# Reading an antibody interface on a HicA family toxin

Our target was the toxin component of a HicA family toxin-antitoxin system: MTGTTPEHLSEHHRTTLEQIERHPTSHNLEWHAVLALLEEAADVREEHDGKYIVKLGEERLVLTRPRHKDVDEQMIVDLRHLFTSAGYLPTGE

Our starting binder was an antibody Fv: VH: QVQLVQSGAEVKKPGASVKVSCKAFGYTFTSSYIHWVRQAPGQGLEWVGWINANSGNTRYAQKFQGRVTMTRDTSISTAYMELSRLRSDDTAVYYCARRGAYKGLQEDGYWGQGTMVTVSS VL: DIQMTQSPSSVSASVGDRVTIACQASQSIDNDLNWYQQRPGKAPQLLIYKASSLRSGVPSRFSGSGSGTDFTLTINSLQPEDFATYYCQQDESQPRTFGGGTKLEIK

Predicted structure:
Amino acid sequence: MTGTTPEHLSEHHRTTLEQIERHPTSHNLEWHAVLALLEEAADVREEHDGKYIVKLGEERLVLTRPRHKDVDEQMIVDLRHLFTSAGYLPTGE
Amino acid sequence: QVQLVQSGAEVKKPGASVKVSCKAFGYTFTSSYIHWVRQAPGQGLEWVGWINANSGNTRYAQKFQGRVTMTRDTSISTAYMELSRLRSDDTAVYYCARRGAYKGLQEDGYWGQGTMVTVSS
Amino acid sequence: DIQMTQSPSSVSASVGDRVTIACQASQSIDNDLNWYQQRPGKAPQLLIYKASSLRSGVPSRFSGSGSGTDFTLTINSLQPEDFATYYCQQDESQPRTFGGGTKLEIK
């Protein structure tokens, strides 16, 4: 049973969200795409250069801008958890 | 059109448990959090906790940890709050309230009508 | 826990008056502050979120200001329907906490 992808996301951001959900974990998801999705879906505050406080619903996540263009596996896992907890991605139940 | 409808008033004895329901209408239930807030007679508002309607994840105020359980049934768009080992100072109106998970598309601030729970000998 | 202190606990005013209600957090909550109105016998209703953003349908005579620890709710030109109890609530950290309320009464 799959969950519901919120209807308000643009097609581009839905594609990014699908990359976050995908197994095995993607290794070519770019930071700029992640940040754009987060800015559409959540309240995002840059506290200082490279540190981002993300508030999505009642869930919170602190992210650090990666040194490369692509986000690492741990960030994708953290993002998957964030979006699942907030109801953007289906639960595994 | 968004509406939360709670179960009816309850009278309980000390030591019993109560389970209050909150049925959601007019929106996608799994796109939200349900908060529970109580108000003793003549008193202010006190946050009890929340449940994420999709994941089932919960967070409880420390005061209630160990006595409260929040659950939901997504097939009937209903959230539940169960409070155990009731005592007289648990007498209050218990509200459920929706918090949307999605930026910009859902207004917060929808509350149920409240459920009076009276704990007396 | 972040404690929220409201003042005054009650205020008596006339239709047409301007009223301000203060809310102070025990530590910075940035702008994560909500204001609720509660009429007798009714559930609370959200007026303002993020310190200063009016909820859709709320009259423009309501305004909120502040950030960090000090916040105010202002009601310009009070109307009869504004006589109610007002609560602030911080939305920065768990547990979510409310101020003690300010009862606005008709003079």
């Amino acid at each position: 049973m799959t969950g519901t992808t919120p209807e308000h996301l643009s097609e581009h951001h839905r594609t990014t969200l699908e990359q976050i959900e995908r197994h095995p974990t993607s290794h070519n998801l770019e930071w700029h795409a992640v940040l754009a999705l987060l800015e559409e879906a959540a309240d995002v505050r840059e506290e200082h250069d490279g540190k981002y406080i993300v508030k999505l619903g009642e869930e919170r996540l602190v992210l650090t801008r990666p040194r490369h263009k692509d986000v690492d596996e741990q960030m994708i896992v953290d993002l998957r958890h964030l979006f699942t907890s907030a109801g953007y991605l289906p639960t595994g139940e | 059109q968004v509406q939360l409808v709670q179960s009816g008033a309850e009278v309980k004895k000390p030591g019993a448990s109560v389970k209050v329901s909150c049925k959601a209408f007019g929106y996608t239930f799994t796109s939200s959090y349900i908060h529970w807030v109580r108000q003793a007679p003549g008193q202010g508002l006190e946050w009890v906790g929340w449940i994420n309607a999709n994941s089932g994840n919960t967070r409880y105020a420390q005061k209630f940890q160990g006595r409260v359980t929040m659950t939901r049934d997504t097939s009937i768009s209903t959230a539940y709050m169960e409070l155990s080992r009731l005592r007289s100072d648990d007498t209050a109106v218990y509200y459920c309230a929706r918090r949307g998970a999605y930026k910009g598309l859902q207004e917060d601030g929808y509350w149920g009508q409240g459920t009076m729970v009276t704990v007396s000998s | 826990d972040i404690q929220m202190t409201q003042s005054p606990s009650s205020v008596s005013a006339s239709v047409g008056d301007r009223v301000t209600i203060a809310c102070q957090a025990s530590q910075s909550i940035d702008n994560d502050l909500n204001w609720y109105q509660q009429r007798p016998g009714k559930a609370p209703q959200l007026l303002i979120y993020k310190a200063s953003s009016l909820r859709s349908g709320v009259p423009s005579r309501f305004s909120g200001s502040g950030s960090g620890t000090d916040f105010t709710l202002t009601i310009n030109s009070l109307q009869p329907e504004d006589f109610a109890t007002y609560y602030c609530q911080q939305d920065e950290s768990q547990p979510r906490t409310f101020g003690g309320g300010t009862k606005l009464e008709i003079k």

Every structure and outcome here was computed, and none was measured. Numbering runs sequentially along each chain, and "heavy" or "light" marks a residue as the antibody's.

Picture the site first. In the starting model, target Glu58 sat among heavy Tyr33, His35, Trp50 and Arg99 and light Arg96. To one side, the heavy chain met the target's N-terminal loop and its stretch from Ser85 to Tyr88. To the other, acidic light-chain residues faced target Arg45 and Lys55. Each design was made from the best one so far, which I'll call the incumbent.

## Around target Glu58 and Ser85

We began with light Q94K, in CDR-L3, where the glutamine only brushed target Glu58. Relative to the incumbent, the change weakened the predicted association. The model could not place this variant reliably, so no contacts explained the loss, and the starting design stayed.

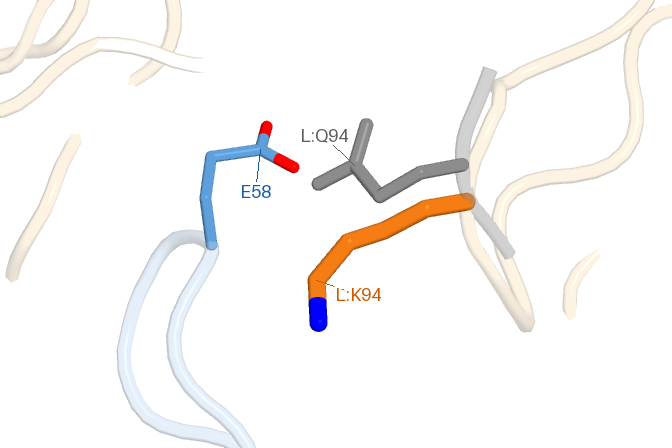
Light Q94K is shown beside target Glu58, with the old side chain gray, the new one orange and the target blue. Each close-up shows one of several predicted models, with close polar atoms joined by dashes; the text follows the consensus of the predictions, so the two can differ.

Next came heavy N57S, in CDR-H2, where the asparagine had no lasting contact with the target. Carrying it, the binder was greatly improved in predicted binding and became the incumbent. The serine rested against target Ser85, and its neighbors engaged too: heavy Ser55 hydrogen-bonded to that residue's backbone, while heavy Trp50 and Arg59 reached target Glu59. The smaller side chain probably let the loop settle closer, outweighing the bonds lost elsewhere.

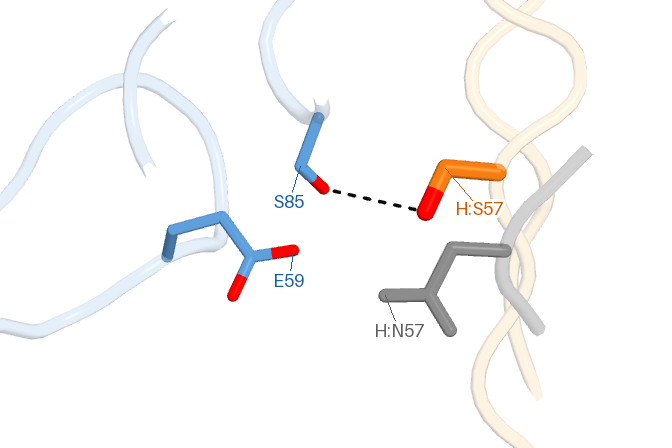
Heavy N57S is shown with target Glu59 and Ser85.

## The N-terminal loop and the basic strands

Heavy G104V/light D30Y replaced a CDR-H3 glycine that grazed target Thr2 and a CDR-L1 aspartate that formed a salt bridge with target Arg45. This variant lost predicted affinity and was set aside. The valine grazed target His8, the tyrosine lay against target Arg45 and hydrogen-bonded to Glu47, and the pose shifted, costing CDR-H2 several contacts. That shift may explain the loss, though either change could have caused it.

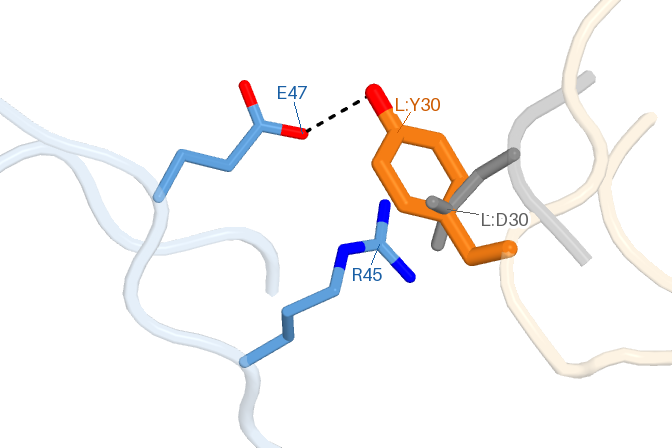
Light D30Y is shown with target Arg45 and Glu47.

Heavy Y102G/light D32N removed a CDR-H3 ring lying on target Thr5, Pro6 and Tyr88, along with a CDR-L1 charge paired with target Lys55. The resulting binder was predicted to grip far less firmly than the incumbent, which stayed. Both new residues made only glancing contact. Losing a packing surface and a salt bridge together was the likely cause, but we could not divide the blame.

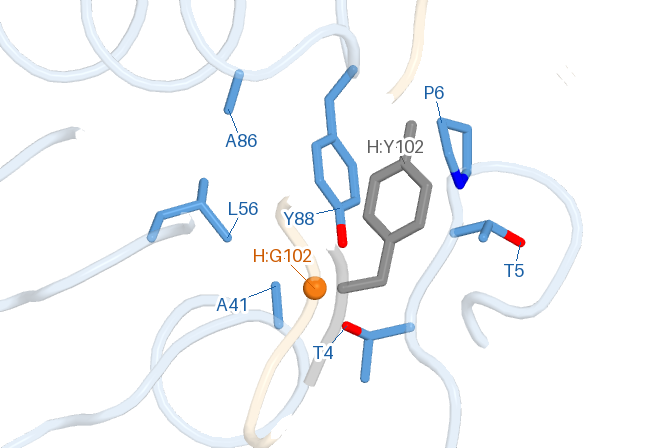
Heavy Y102G is shown with nearby target residues, including Thr5, Pro6 and Tyr88.

In heavy N54R/L105Q, the old CDR-H2 asparagine had bonded to the backbone of target Gly87, and the CDR-H3 leucine had touched target Met1 and Gly3. The pair strengthened the modelled association, and both changes were carried forward. The arginine lay along target Pro6 and Gly87 and formed a salt bridge with Glu7, while the glutamine found no stable partner. A long, positive side chain suited that acidic spot, although its contribution was not isolated.

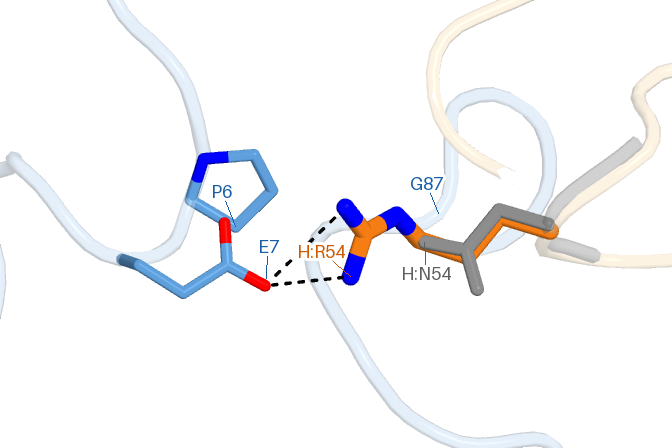
Heavy N54R is shown with target Pro6, Glu7 and Gly87.

## The Gly57 turn and its surroundings

Heavy Y33R/R54P exchanged that new arginine and also the CDR-H1 tyrosine, which covered target Gly57 and Glu58 and hydrogen-bonded to the latter's backbone. With these changes, predicted binding was severely impaired, and the incumbent stood. No dependable pose emerged. Both positions had held contacts, and proline also restricts the backbone, so either change might have done the damage.

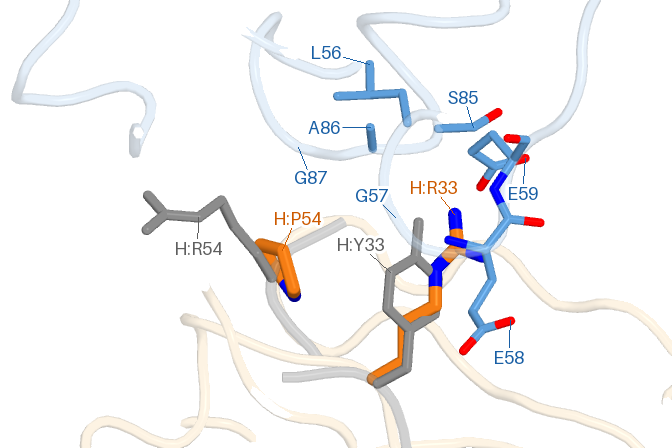
Heavy Y33R/R54P is laid onto the earlier design's pose, near target Gly57, Glu58 and Gly87.

Light S93F altered a CDR-L3 serine that had no regular partner on the target. The variant gained predicted affinity and became the incumbent. The phenylalanine packed against target Arg60. Arginine offers a long aliphatic stem and a flat charged head, both good surfaces for a ring, so the added packing plausibly explained the gain.

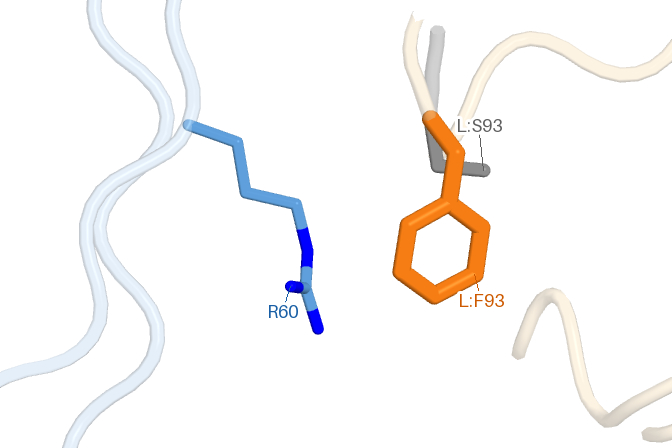
Light S93F is shown with target Arg60.

Heavy G109N changed a CDR-H3 glycine that likewise made no consistent contact. It yielded a binder expected to grip about as firmly as the incumbent, and it was not kept. The asparagine did not engage the target either, which probably explained the indifference. Heavy Tyr102 lost its hydrogen bond to the backbone of target Ala86 at no evident cost.

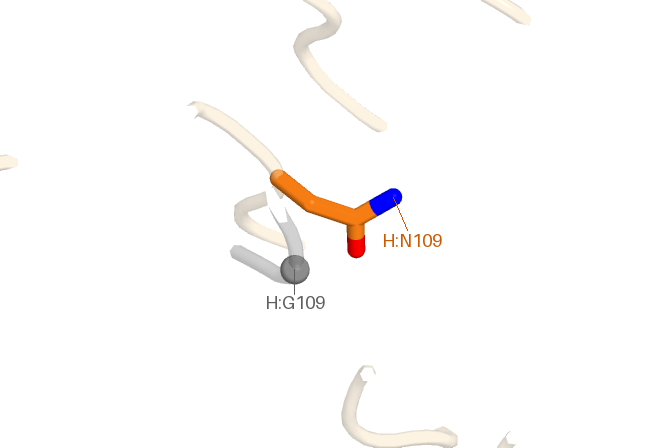
Heavy G109N is shown with no target residue close enough to draw.

Light E92W/F93Y replaced a CDR-L3 glutamate that formed salt bridges with target Arg45, Lys55 and Arg60, plus the phenylalanine on that same Arg60. The computed association was essentially unaltered, so the incumbent remained. The tryptophan spread over target Ile53, Lys55, Arg60 and Val62, the tyrosine made no lasting contact, and CDR-L1 gained contacts with target Lys55. These new interactions apparently made up for the old ones.

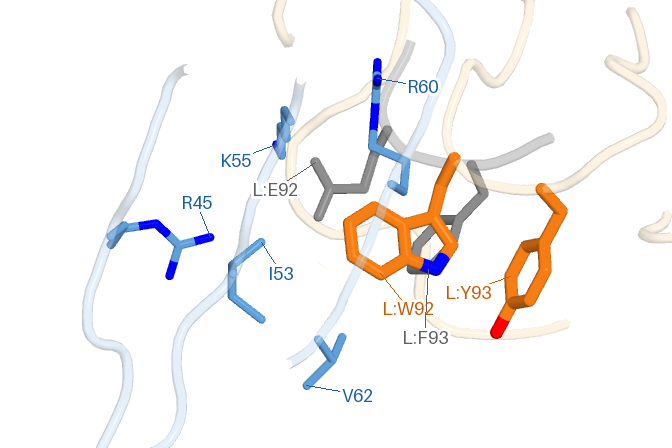
Light E92W/F93Y is shown with target Arg45, Ile53, Lys55, Arg60 and Val62.

## The heavy-chain loops and the light-chain flank

Now consider heavy K103Y. This CDR-H3 lysine lay across target Ala41 and Ala42 and hydrogen-bonded to the backbone of target Glu39 and Ala42. Carrying tyrosine, the binder was heavily impaired in predicted binding and was dropped. The ring touched target Thr5 instead. Exposed carbonyls at the end of a helix welcome a positive amine, and tyrosine presumably could not fill that role.

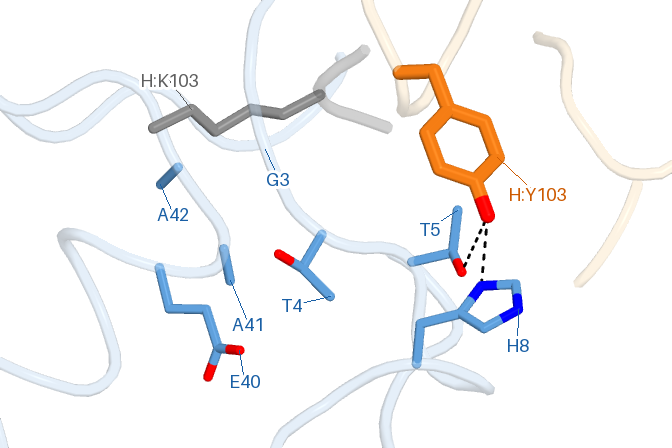
Heavy K103Y is shown with nearby target residues, including Thr5, Ala41 and Ala42.

Heavy Y33K changed only the tyrosine over target Gly57 and Glu58. The variant suffered a large loss of predicted affinity, leaving the incumbent in place. Its pose was too uncertain to read. A positive charge near a glutamate sounds attractive, but target Glu58 already had arginine partners, and the ring's fit probably mattered more.

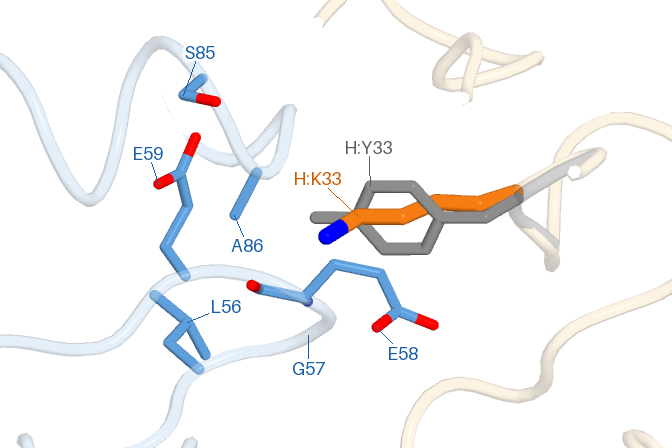
Heavy Y33K is laid onto the earlier design's pose, near target Gly57, Glu58 and Glu59.

Heavy Y102F/light D30Y took the hydroxyl off the ring lying on target Thr5, Pro6 and Tyr88, and replaced the aspartate paired with target Arg45. This binder was predicted to hold about as firmly as the incumbent and was not adopted. The phenylalanine kept the packing without the hydrogen bond to target Ala86, and the tyrosine again met target Arg45 and Glu47. Unless opposing effects cancelled, the ring was what mattered at heavy 102. The result also cast suspicion on heavy G104V in the earlier pairing with light D30Y.

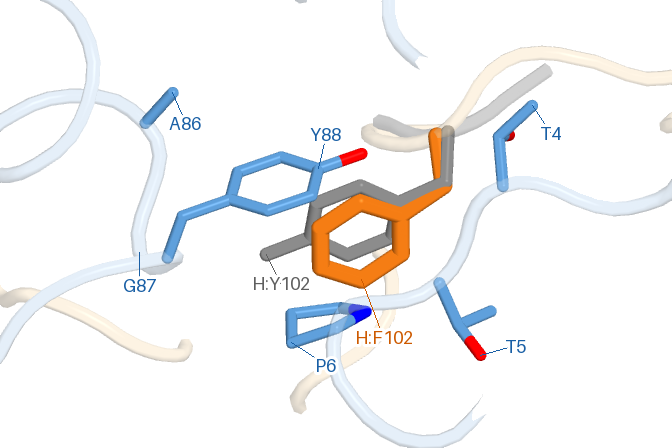
Heavy Y102F is shown with nearby target residues, including Thr5, Pro6, Ala86 and Tyr88.

Heavy R54Y/light K50Q removed the arginine paired with target Glu7 and a CDR-L2 lysine that sat near the like charge of target Lys55. Together they weakened the predicted association, and neither was kept. The tyrosine touched target Gly87 and Thr91 and bonded to the backbone of Leu89, while the glutamine had no steady partner. Hydrogen bonds to target Ser85 disappeared, as did the salt bridge from heavy Arg99 to target Glu58. Those losses, with that of the Glu7 pairing, seemingly outweighed any relief from repulsion.

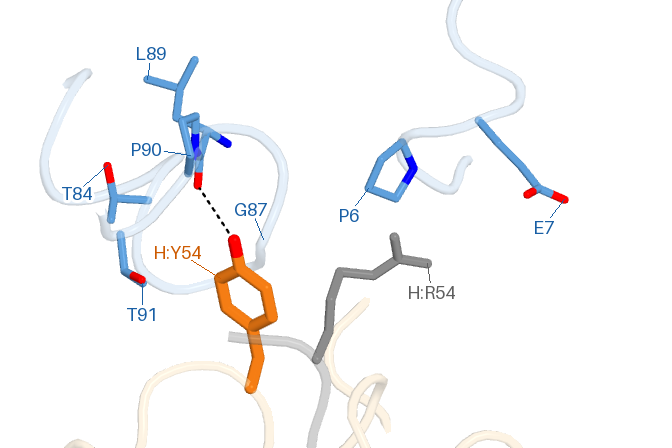
Heavy R54Y is shown with nearby target residues, including Glu7, Gly87, Leu89 and Thr91.

Heavy Y33N put a small, neutral amide in place of the ring covering target Gly57 and Glu58. Modelled binding was much poorer than the incumbent's, and the change was discarded. The model found no reliable arrangement. Since asparagine is uncharged, the trouble at this position was unlikely to be charge alone.

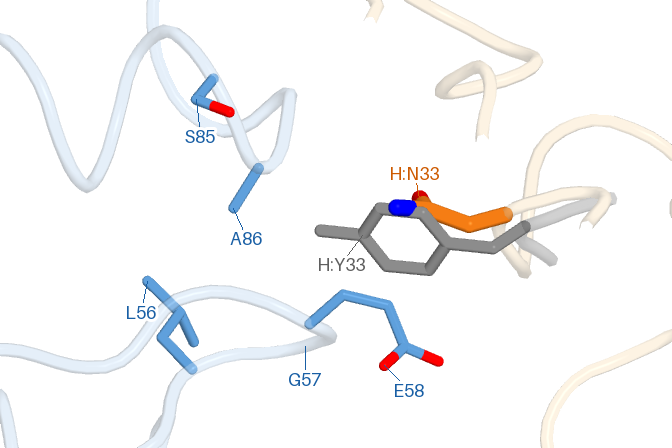
Heavy Y33N is laid onto the earlier design's pose, near target Leu56, Gly57 and Glu58.

Heavy S57D replaced the serine that touched and hydrogen-bonded to target Ser85. The variant lost predicted affinity, so serine stayed. The aspartate made no persistent contact, heavy Ser55 let go of target Ser85, and heavy Trp50 came off target Glu59. Aspartate and the original asparagine are similar in size and both failed to engage, which suggested that space here was tight.

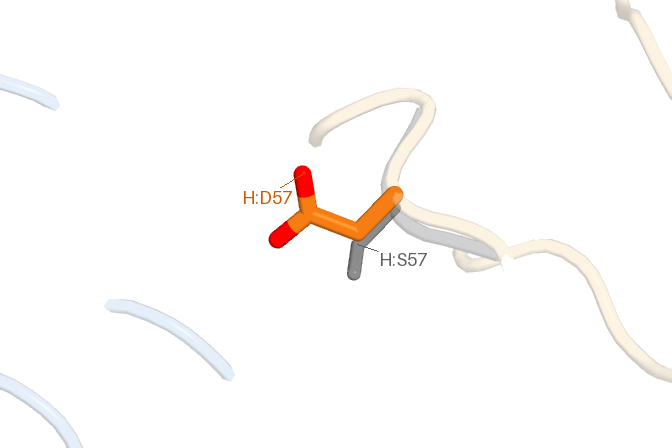
Heavy S57D is shown with the old binder laid onto the new pose and no target residue close enough to draw.

Heavy Y33W offered a larger aromatic where tyrosine lay on target Gly57 and Glu58 and bonded to the backbone. It yielded a binder predicted to grip far less firmly, and the incumbent held. The tryptophan still covered both residues and reached target Ser85, but the hydrogen bond was gone, the pose shifted, and CDR-H2 lost contacts with target Pro6, Glu59 and Ala86. The position seemed to need tyrosine's particular size, its hydroxyl, or both.

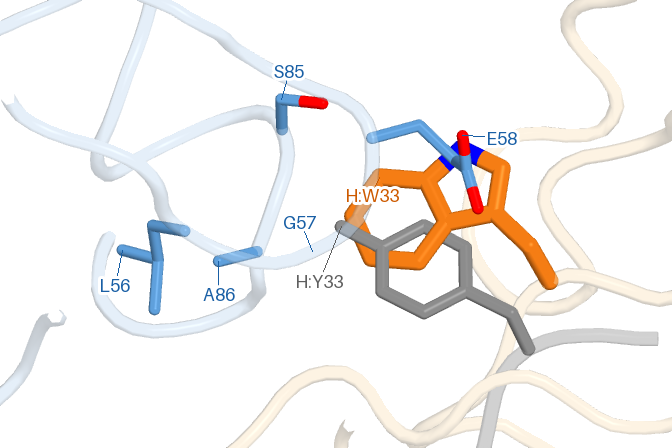
Heavy Y33W is shown with nearby target residues, including Gly57, Glu58 and Ser85.

## The whole interface

The best design carried heavy N54R/N57S/L105Q and light S93F, and it was predicted to bind far better than the start, with a confidently modelled interface.

Here was its sequence: VH: QVQLVQSGAEVKKPGASVKVSCKAFGYTFTSSYIHWVRQAPGQGLEWVGWINARSGSTRYAQKFQGRVTMTRDTSISTAYMELSRLRSDDTAVYYCARRGAYKGQQEDGYWGQGTMVTVSS VL: DIQMTQSPSSVSASVGDRVTIACQASQSIDNDLNWYQQRPGKAPQLLIYKASSLRSGVPSRFSGSGSGTDFTLTINSLQPEDFATYYCQQDEFQPRTFGGGTKLEIK

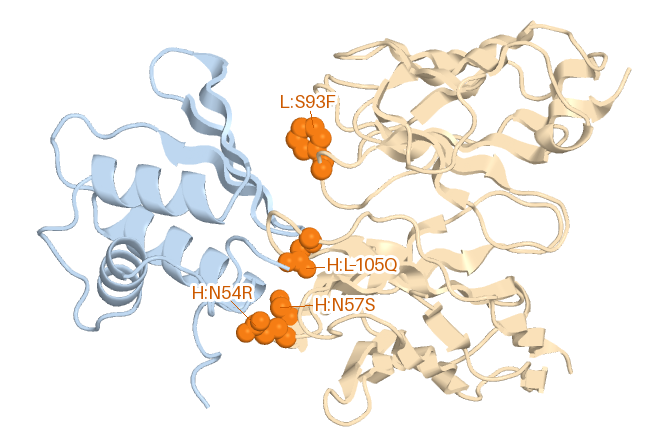
The final complex is shown with the target pale blue, the binder pale orange and the side chains that differ from the start as orange spheres.

So what did this target want? At the center, the predictions favored tyrosine at heavy 33, over target Gly57 and Glu58. Heavy His35, Trp50 and Arg99 and light Arg96 surrounded that glutamate, though none was varied. The predictions also favored a small serine at heavy 57 against target Ser85, lysine at heavy 103 at the helix end, and phenylalanine at light 93 on target Arg60.

Paired changes gave weaker evidence for arginine at heavy 54 near target Glu7 and for a ring at heavy 102. The light-chain flank looked more forgiving, with acidic or aromatic residues faring similarly at light 30 and 92 in some combinations.

The changes to avoid, by these predictions, were replacing heavy Tyr33, even with tryptophan, trading heavy Lys103 for a ring, enlarging heavy Ser57, and stripping the heavy 102 ring together with the charge of light Asp32.